# Design review: a minibinder for the Staphylococcus epidermidis autolysin GW domain

Target, the GW domain of the bifunctional autolysin: SPVKINQTYNVKPGVKLHTVPWGTYNQVAGTVSGKGDQTFKATKQQQIDKATYLYGTVNGKSGWISKYYLTAPSK

Starting binder, 81 residues: DRKRFDAFLRMRDLLDKAGDREAIRLHENVAGVFSDGASPSEILEIIRELEEAIKKVKSPIVRAILIQLLRELREKYAAQQ

Structure prediction before any mutation:
Amino acid sequence: SPVKINQTYNVKPGVKLHTVPWGTYNQVAGTVSGKGDQTFKATKQQQIDKATYLYGTVNGKSGWISKYYLTAPSK
Amino acid sequence: DRKRFDAFLRMRDLLDKAGDREAIRLHENVAGVFSDGASPSEILEIIRELEEAIKKVKSPIVRAILIQLLRELREKYAAQQ
């Protein structure tokens, strides 16, 4: 089951959000928009098979993104 | 690294358009290996799955993507030895 978190990540435009952690082509909840890195505010985390998925919000859209596409914010 | 990240993003977009659910699963597991790590035996298992999927897939675009994923994993496996 998902673990609650409160973390912020960078994500590039074009990355898709899915309605489930291991989403397929018909489960897309949205696509990250904008120019350059966007802020993804993650509130849940779940490991499925070999992938870690984070649930959060970016551009007013919510969904799951594989951790592979997320980078730590600059400080 | 940035080149691999960009390639994986492009490959996932193409797989989504093709609608090949098994290829998407394999792509996500390969991405997971690079983000979270995996044991050599886990990597070999995914390599074997990729090899079988390549034999069965009909789409040349999907096949090319699976071959690229296989190359990425073979390089990672070799680097761990």

The site combines the target's aromatic Trp22, Tyr53, Tyr68 and Tyr69 with its charged Lys12, Lys16, Asp49 and Lys50. Binder helices 1 and 2 make most of the starting contacts, and helix 3 reaches target Lys50.

All structures and binding outcomes here are in silico predictions, not measurements. Each step edits the incumbent, the best design so far, and is judged against it. Residues belong to the binder unless marked as the target's.

## Polar contacts along helices 1 and 2

Step 1. With Asp16→Met, His27→Val and Asp36→Leu installed, the design is predicted to be an inferior binder, and the starting sequence stays. Hydrophobic side chains replace Asp16, which forms a salt bridge with target Lys16, and Asp36, which hydrogen-bonds to target Thr52. His27 only grazes target Tyr69. Losing the polar pairs may be the cost, but the variant cannot be placed reliably on the target.

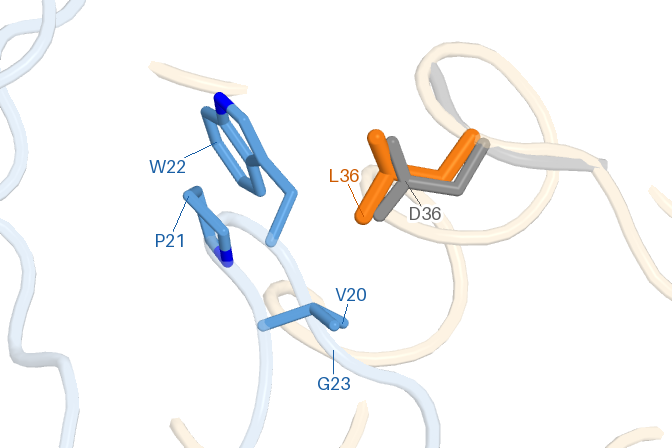
Asp36→Leu, with the old binder laid onto the new pose, showing the old side chain in gray, the new in orange, and target Val20, Pro21, Trp22 and Gly23 in blue. Throughout, dashed lines are the polar contacts of just the one model drawn; the description keeps to bonds found in a majority of the models.

Step 2. The sequence containing Phe5→Met, Asp16→Tyr and Asn29→His is predicted to bind about as tightly as the incumbent, and is not adopted. Originally, Phe5 rests against target Lys12, Tyr68 and Tyr69, Asp16 pairs with target Lys16, and Asn29 hydrogen-bonds to target Asp49. The new pose is too uncertain to explain the tie.

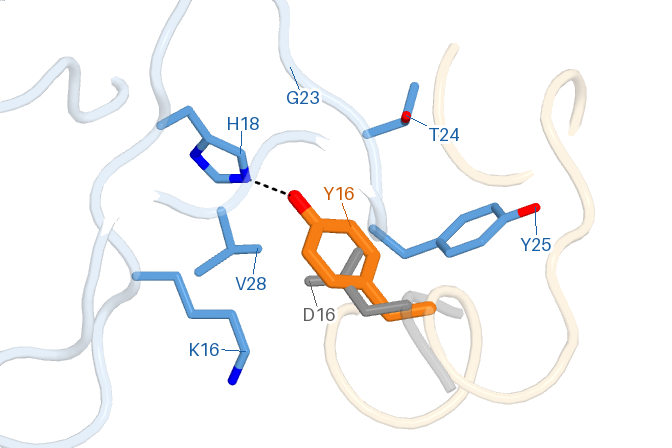
Asp16→Tyr beside target Lys16, His18, Thr24 and Tyr25.

Step 3. When Leu9→Val, Gly19→Gln and Glu28→Asp are modelled, the complex is greatly stabilized, and all three carry forward. Val9 keeps contact with target Tyr69 but gives up target Val15. In the loop after helix 1, where glycine hardly reaches the target, Gln19 lies against target Thr24. Asp28 retains the hydrogen bond to target Tyr53 and packs against that residue instead of target Trp22.

Nearby, Asp16 gains contacts with target His18 and Thr24, and Arg21 bonds to the backbone of target Trp22. The shorter side chains may let the helices seat better, though no edit can be credited alone.

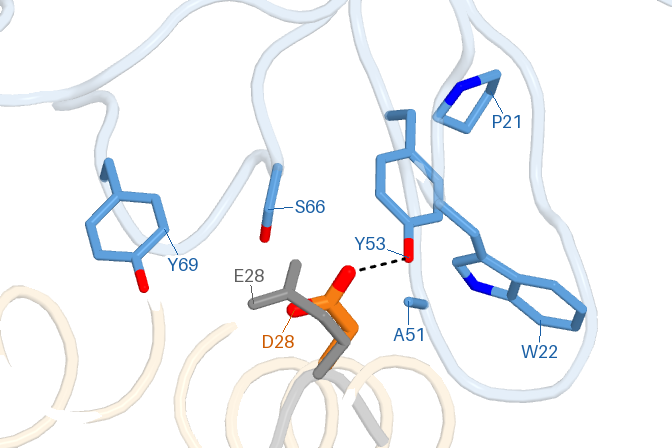
Glu28→Asp among target Trp22, Tyr53, Ser66 and Tyr69.

## Around target Trp22

Step 4. Applied to the incumbent, Arg4→Tyr and Arg25→Phe strongly disfavor predicted binding and are dropped. Position 4 only brushes target Tyr68 with either side chain. Arg25 lies against target Trp22 and forms a salt bridge with target Asp49. Phenylalanine touches both, plus target Ile48, but cannot pair with a charge. The extra packing seems a poor trade for that bridge and for the hydrogen bonds lost at Phe5 and Arg21.

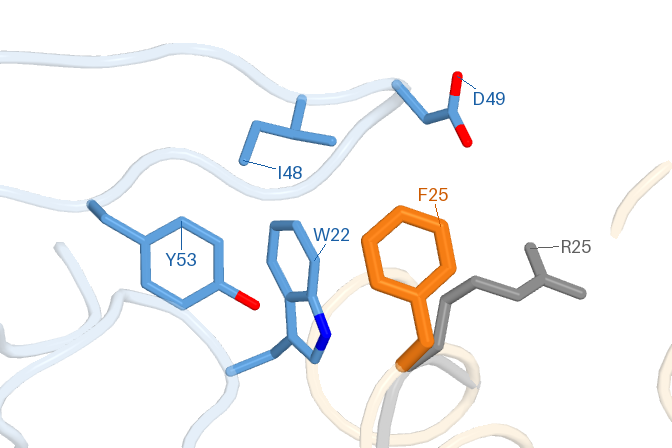
Arg25→Phe with target Trp22, Ile48, Asp49 and Tyr53.

Step 5. Introducing Gln19→Leu and Arg21→Glu sharply decreases predicted affinity, so the incumbent stands. Both original residues contact target Thr24, and Arg21 also hydrogen-bonds to the target's Gln27 and Trp22 backbone. Glutamate cannot donate to a backbone carbonyl as arginine does, which is a plausible cause, but there is no dependable pose to confirm it.

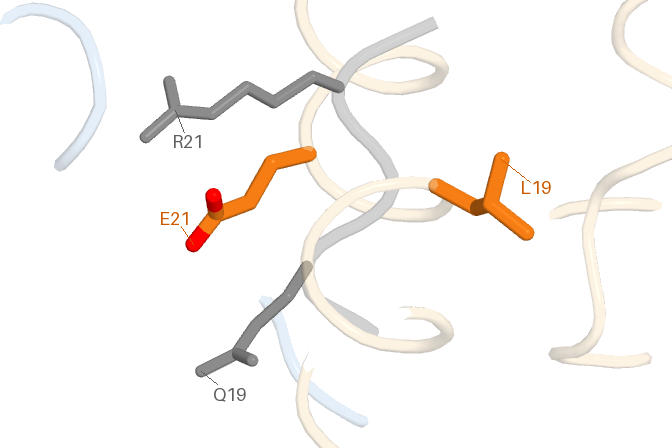
Arg21→Glu and Gln19→Leu, with the old binder laid onto the new pose and no target residue close enough to draw.

## Helix 1 and the adjoining loop

Step 6. The computed interface with Phe5→Val and Phe8→Ile is likely far worse than the incumbent's, and neither edit is kept. Phe5 spans target Lys12 and Tyr69 and makes a backbone hydrogen bond to target Tyr68, whereas Val5 holds no lasting contact. Ile8 touches both tyrosines but lacks Phe8's backbone bond to target Tyr69. These β-branched replacements have less reach, which may matter most at position 5.

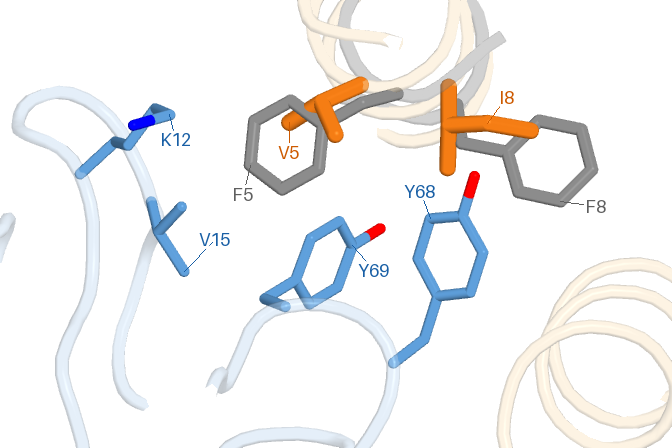
Phe8→Ile and Phe5→Val facing target Lys12, Val15, Tyr68 and Tyr69.

Step 7. With Asp13→Glu, Gln19→Gly and Gln80→Met installed, the binder is expected to be far inferior, and is set aside. Glu13 preserves the salt bridge to target Lys16, and position 80 stays off the interface. Gly19 only skims target Thr24, and Asp16 loses its packing there too. This suggests that a side chain at 19 helps seat the loop, although the other edits may contribute.

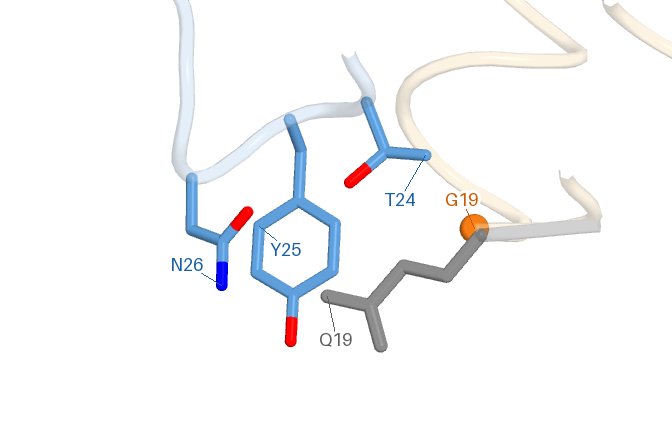
Gln19→Gly near target Thr24, Tyr25 and Asn26.

Step 8. The sequence containing Lys3→Glu, Gln19→Pro and Ser39→Thr binds with essentially unchanged predicted tightness, leaving the incumbent in place. Positions 3 and 39 have no stable target partner. Proline packs against target Thr24 as glutamine does, so contact may matter more here than the amide. Arg21 loses its hydrogen bonds to target Trp22 and Gln27 but gains packing on the tryptophan, suggesting that those bonds are replaceable.

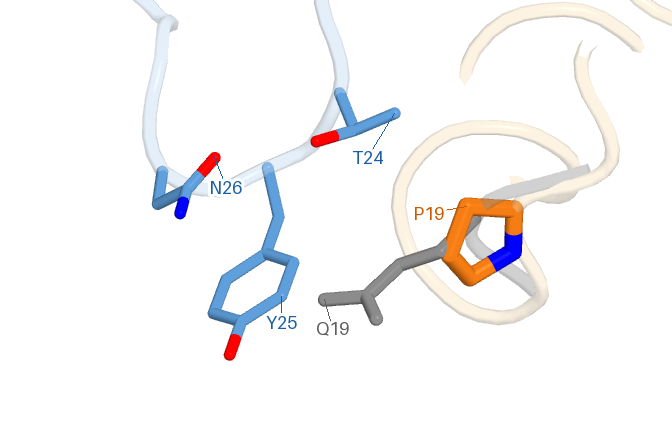
Gln19→Pro near target Thr24, Tyr25 and Asn26.

Step 9. When Arg12→Thr, Arg25→Val and Ser35→Ile are modelled, the complex is greatly destabilized, and the edits are discarded. Thr12 touches target Tyr69 instead of bonding to the backbone of target Gly23. Val25 keeps target Trp22 but forfeits the bridge to target Asp49, while Ile35 adds contact with target Lys67. Asp13 also loses its bridge to target Lys16. Added hydrophobic contact apparently fails to repay the missing polar bonds.

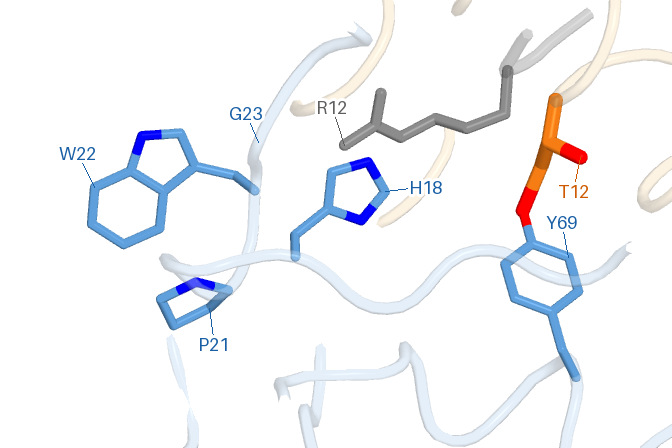
Arg12→Thr with target His18, Trp22, Gly23 and Tyr69.

Step 10. Applied to the incumbent, Arg12→Ser, Asp16→Tyr and Glu42→Trp heavily disfavor computed binding, and none is retained. Serine falls short of target Gly23. Tyr16 picks up that backbone bond and keeps one to target His18, but loses Asp16's packing and backbone-to-backbone bond with target Tyr25. Trp42 rests on target Lys50, as glutamate does. The altered grip on the target's Gly23–Tyr25 loop is the likelier cause.

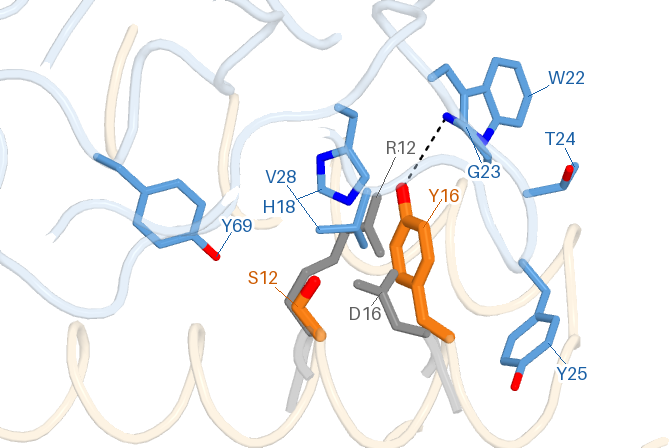
Asp16→Tyr and Arg12→Ser beside target His18, Gly23, Thr24, Tyr25 and Tyr69.

## The binder's N-terminal end

Step 11. Introducing Arg2→Glu and Phe5→Met increases predicted affinity, and both join the incumbent. Arg2 has no settled partner, whereas Glu2 forms a salt bridge with target Lys12. Met5 leaves that lysine, lies across target Tyr68 and Tyr69, and keeps the backbone bond to the former. Asp36 also gains a bridge to target Lys67. Complementary charge and a flexible hydrophobic chain plausibly suit this patch, but their shares cannot be separated.

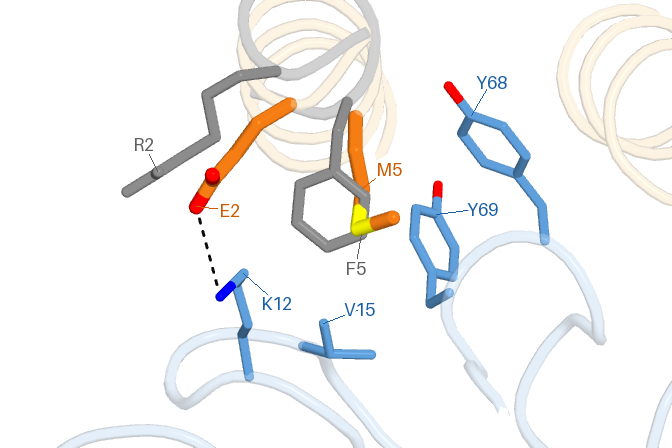
Phe5→Met and Arg2→Glu facing target Lys12, Val15, Tyr68 and Tyr69.

Step 12. For Asp1→Ser, Ile47→Met and Ile65→Val, the modelled interface is likely slightly better than the incumbent's, and all three carry forward. Position 1 just grazes target Tyr68 before and after, while positions 47 and 65, in helices 3 and 4, make no persistent target contact. The contacts do not explain this small gain.

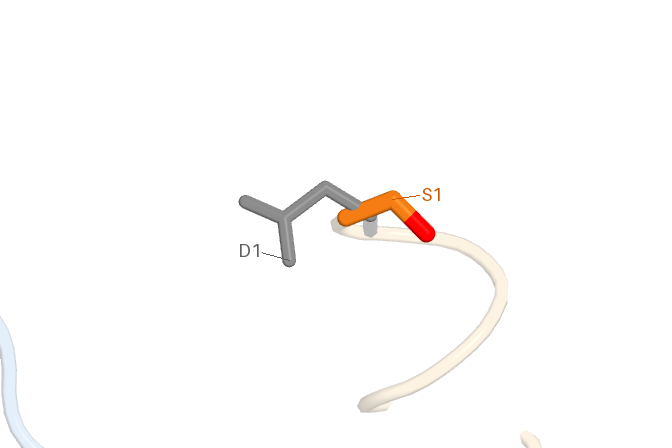
Asp1→Ser, with no target residue close enough to draw.

## Across the two-helix face

Step 13. With Asp16→Met, Gln19→Ile and Ile24→Phe installed, the design is predicted to be a much poorer binder, and the incumbent holds. Met16 touches target Lys16 and Tyr25 but loses the hydrogen bonds to target His18 and Tyr25. Position 19, by now against target Tyr25, keeps that contact, and Phe24 shifts from target Trp22 toward target Gly23. Arg12 and Arg21 both lose their bonds to this target loop, suggesting that the edits disturb its whole polar network.

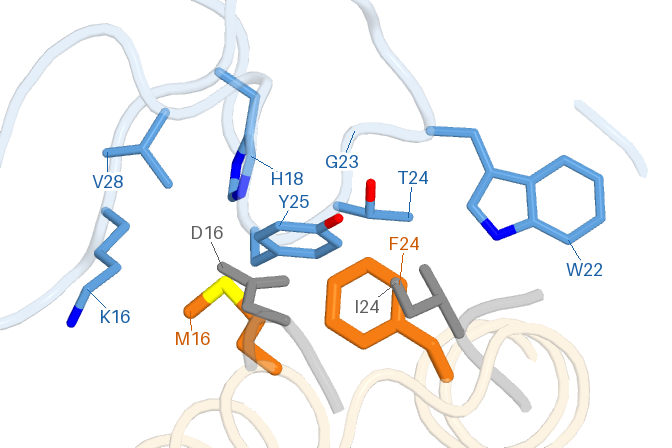
Asp16→Met and Ile24→Phe with target Lys16, His18 and Trp22 through Tyr25.

Step 14. The sequence containing Val9→Leu, Asn29→His and Asp36→Glu is computed to bind far more loosely and is dropped. Leu9 regains target Val15, but Met5 and Phe8 lose their backbone bonds to target Tyr68 and Tyr69. His29 still bonds to target Asp49, without asparagine's bonds to the backbone of target Lys50 and Ala51. Glu36 keeps target Thr52 but loses target Lys67. Each replacement is larger, so crowding is a reasonable inference.

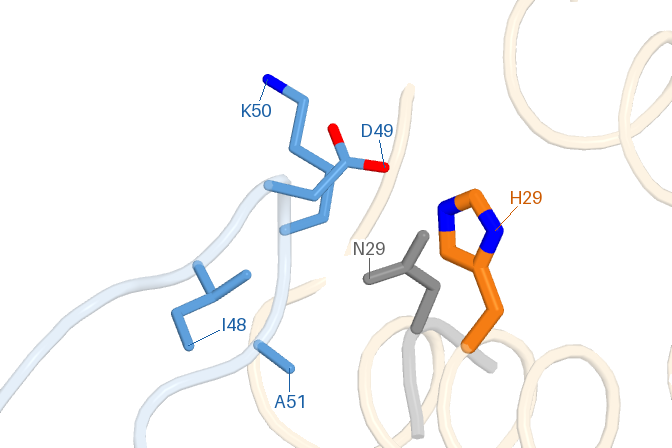
Asn29→His against target Ile48, Asp49, Lys50 and Ala51.

Step 15. When Glu2→Trp, Val9→Tyr and Ser35→Ile are modelled, the complex is strongly destabilized, so nothing carries forward. Trp2 touches target Lys12 without the salt bridge. Tyr9 extends to target Gly14 and Val15, and Ile35 again reaches target Lys67, but Met5 and Phe8 no longer pack against target Tyr69. Bulk at position 9 may lift its neighbors away, compounding the lost charge pair.

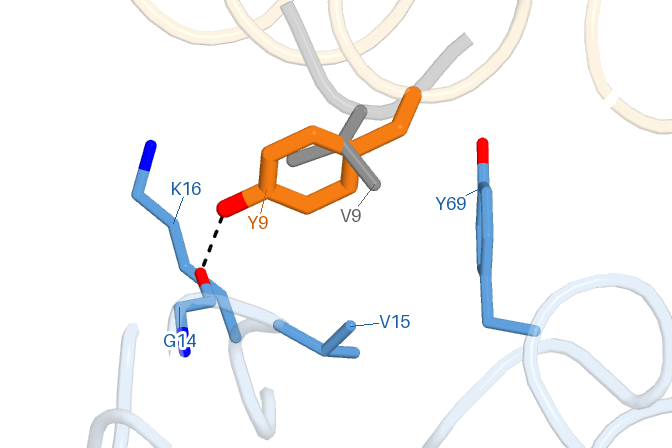
Val9→Tyr beside target Gly14, Val15, Lys16 and Tyr69.

Step 16. Applied to the incumbent, Arg10→Lys and Glu51→Lys are roughly neutral for predicted binding and are not adopted. Neither position engages the target steadily, before or after. A salt bridge appears between Glu42 and target Lys50, with no evident net benefit.

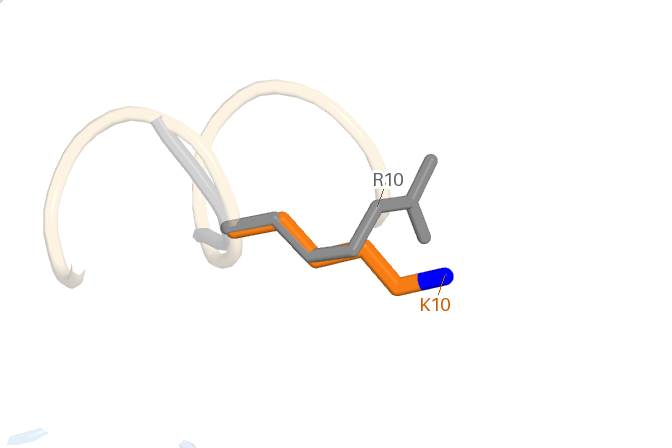
Arg10→Lys, with no target residue near enough to show.

Step 17. Introducing Asp16→Tyr and Gly32→Tyr greatly decreases expected affinity, and the incumbent stays. Asp16 engages target His18, Thr24 and Tyr25, while Gly32 sits just within reach of target Lys50 and Ala51. There may be too little room for two added rings, but without a trustworthy pose this remains conjecture.

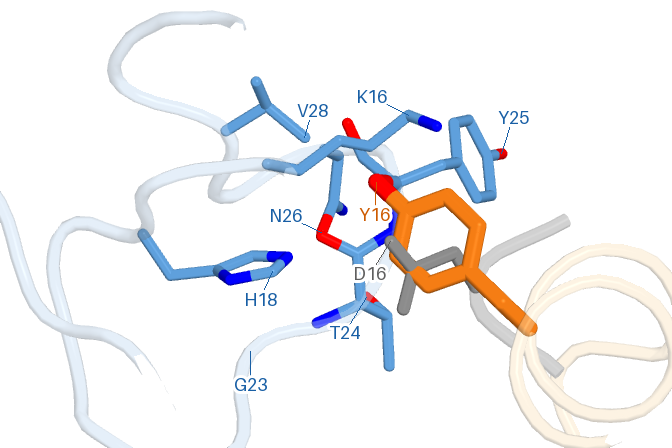
Asp16→Tyr with target Lys16, His18, Thr24 and Tyr25.

## The interface as a whole

The best design overall comes from step 12: SEKRMDAFVRMRDLLDKAQDREAIRLHDNVAGVFSDGASPSEILEIMRELEEAIKKVKSPIVRAVLIQLLRELREKYAAQQ

It carries Asp1→Ser, Arg2→Glu, Phe5→Met, Leu9→Val, Gly19→Gln, Glu28→Asp, Ile47→Met and Ile65→Val. It is predicted to bind far better than the start, with a confidently modelled interface.

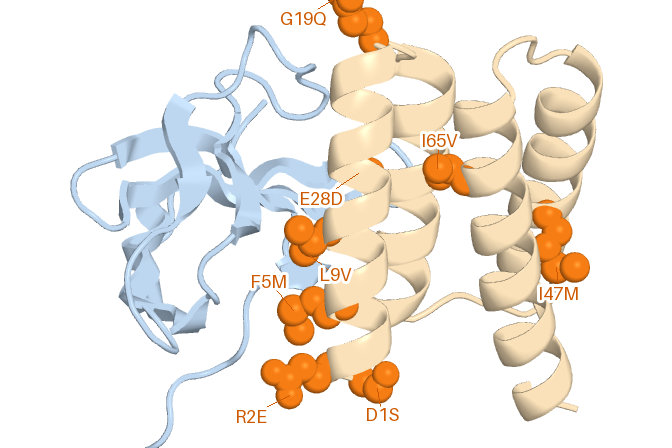
The whole final complex, with the target pale blue, the binder pale orange, and side chains that differ from the start as orange spheres.

Because every step combines edits, preferences at single positions are inferences. Against target Tyr68 and Tyr69, the predictions favor a long hydrophobic side chain at 5, phenylalanine at 8 and a compact valine at 9. Around that patch they favor acids at 2, 13 and 36, facing target Lys12, Lys16 and Lys67 respectively.

Along the target's Trp22–Tyr25 loop, they favor long hydrogen-bond donors at 12 and 21, aspartate at 16, isoleucine at 24, and a residue at 19 that can pack, such as glutamine or proline. Toward target Asp49 through Tyr53, they favor the positive Arg25 and the short, polar Asp28 and Asn29.

The predictions weigh against shortening the arginines at 12 and 25, reversing the charge at 21, placing β-branched residues at both 5 and 8, and adding bulk at 9 or 32. Most consistently, they disfavor trading salt bridges and hydrogen bonds for extra hydrophobic contact.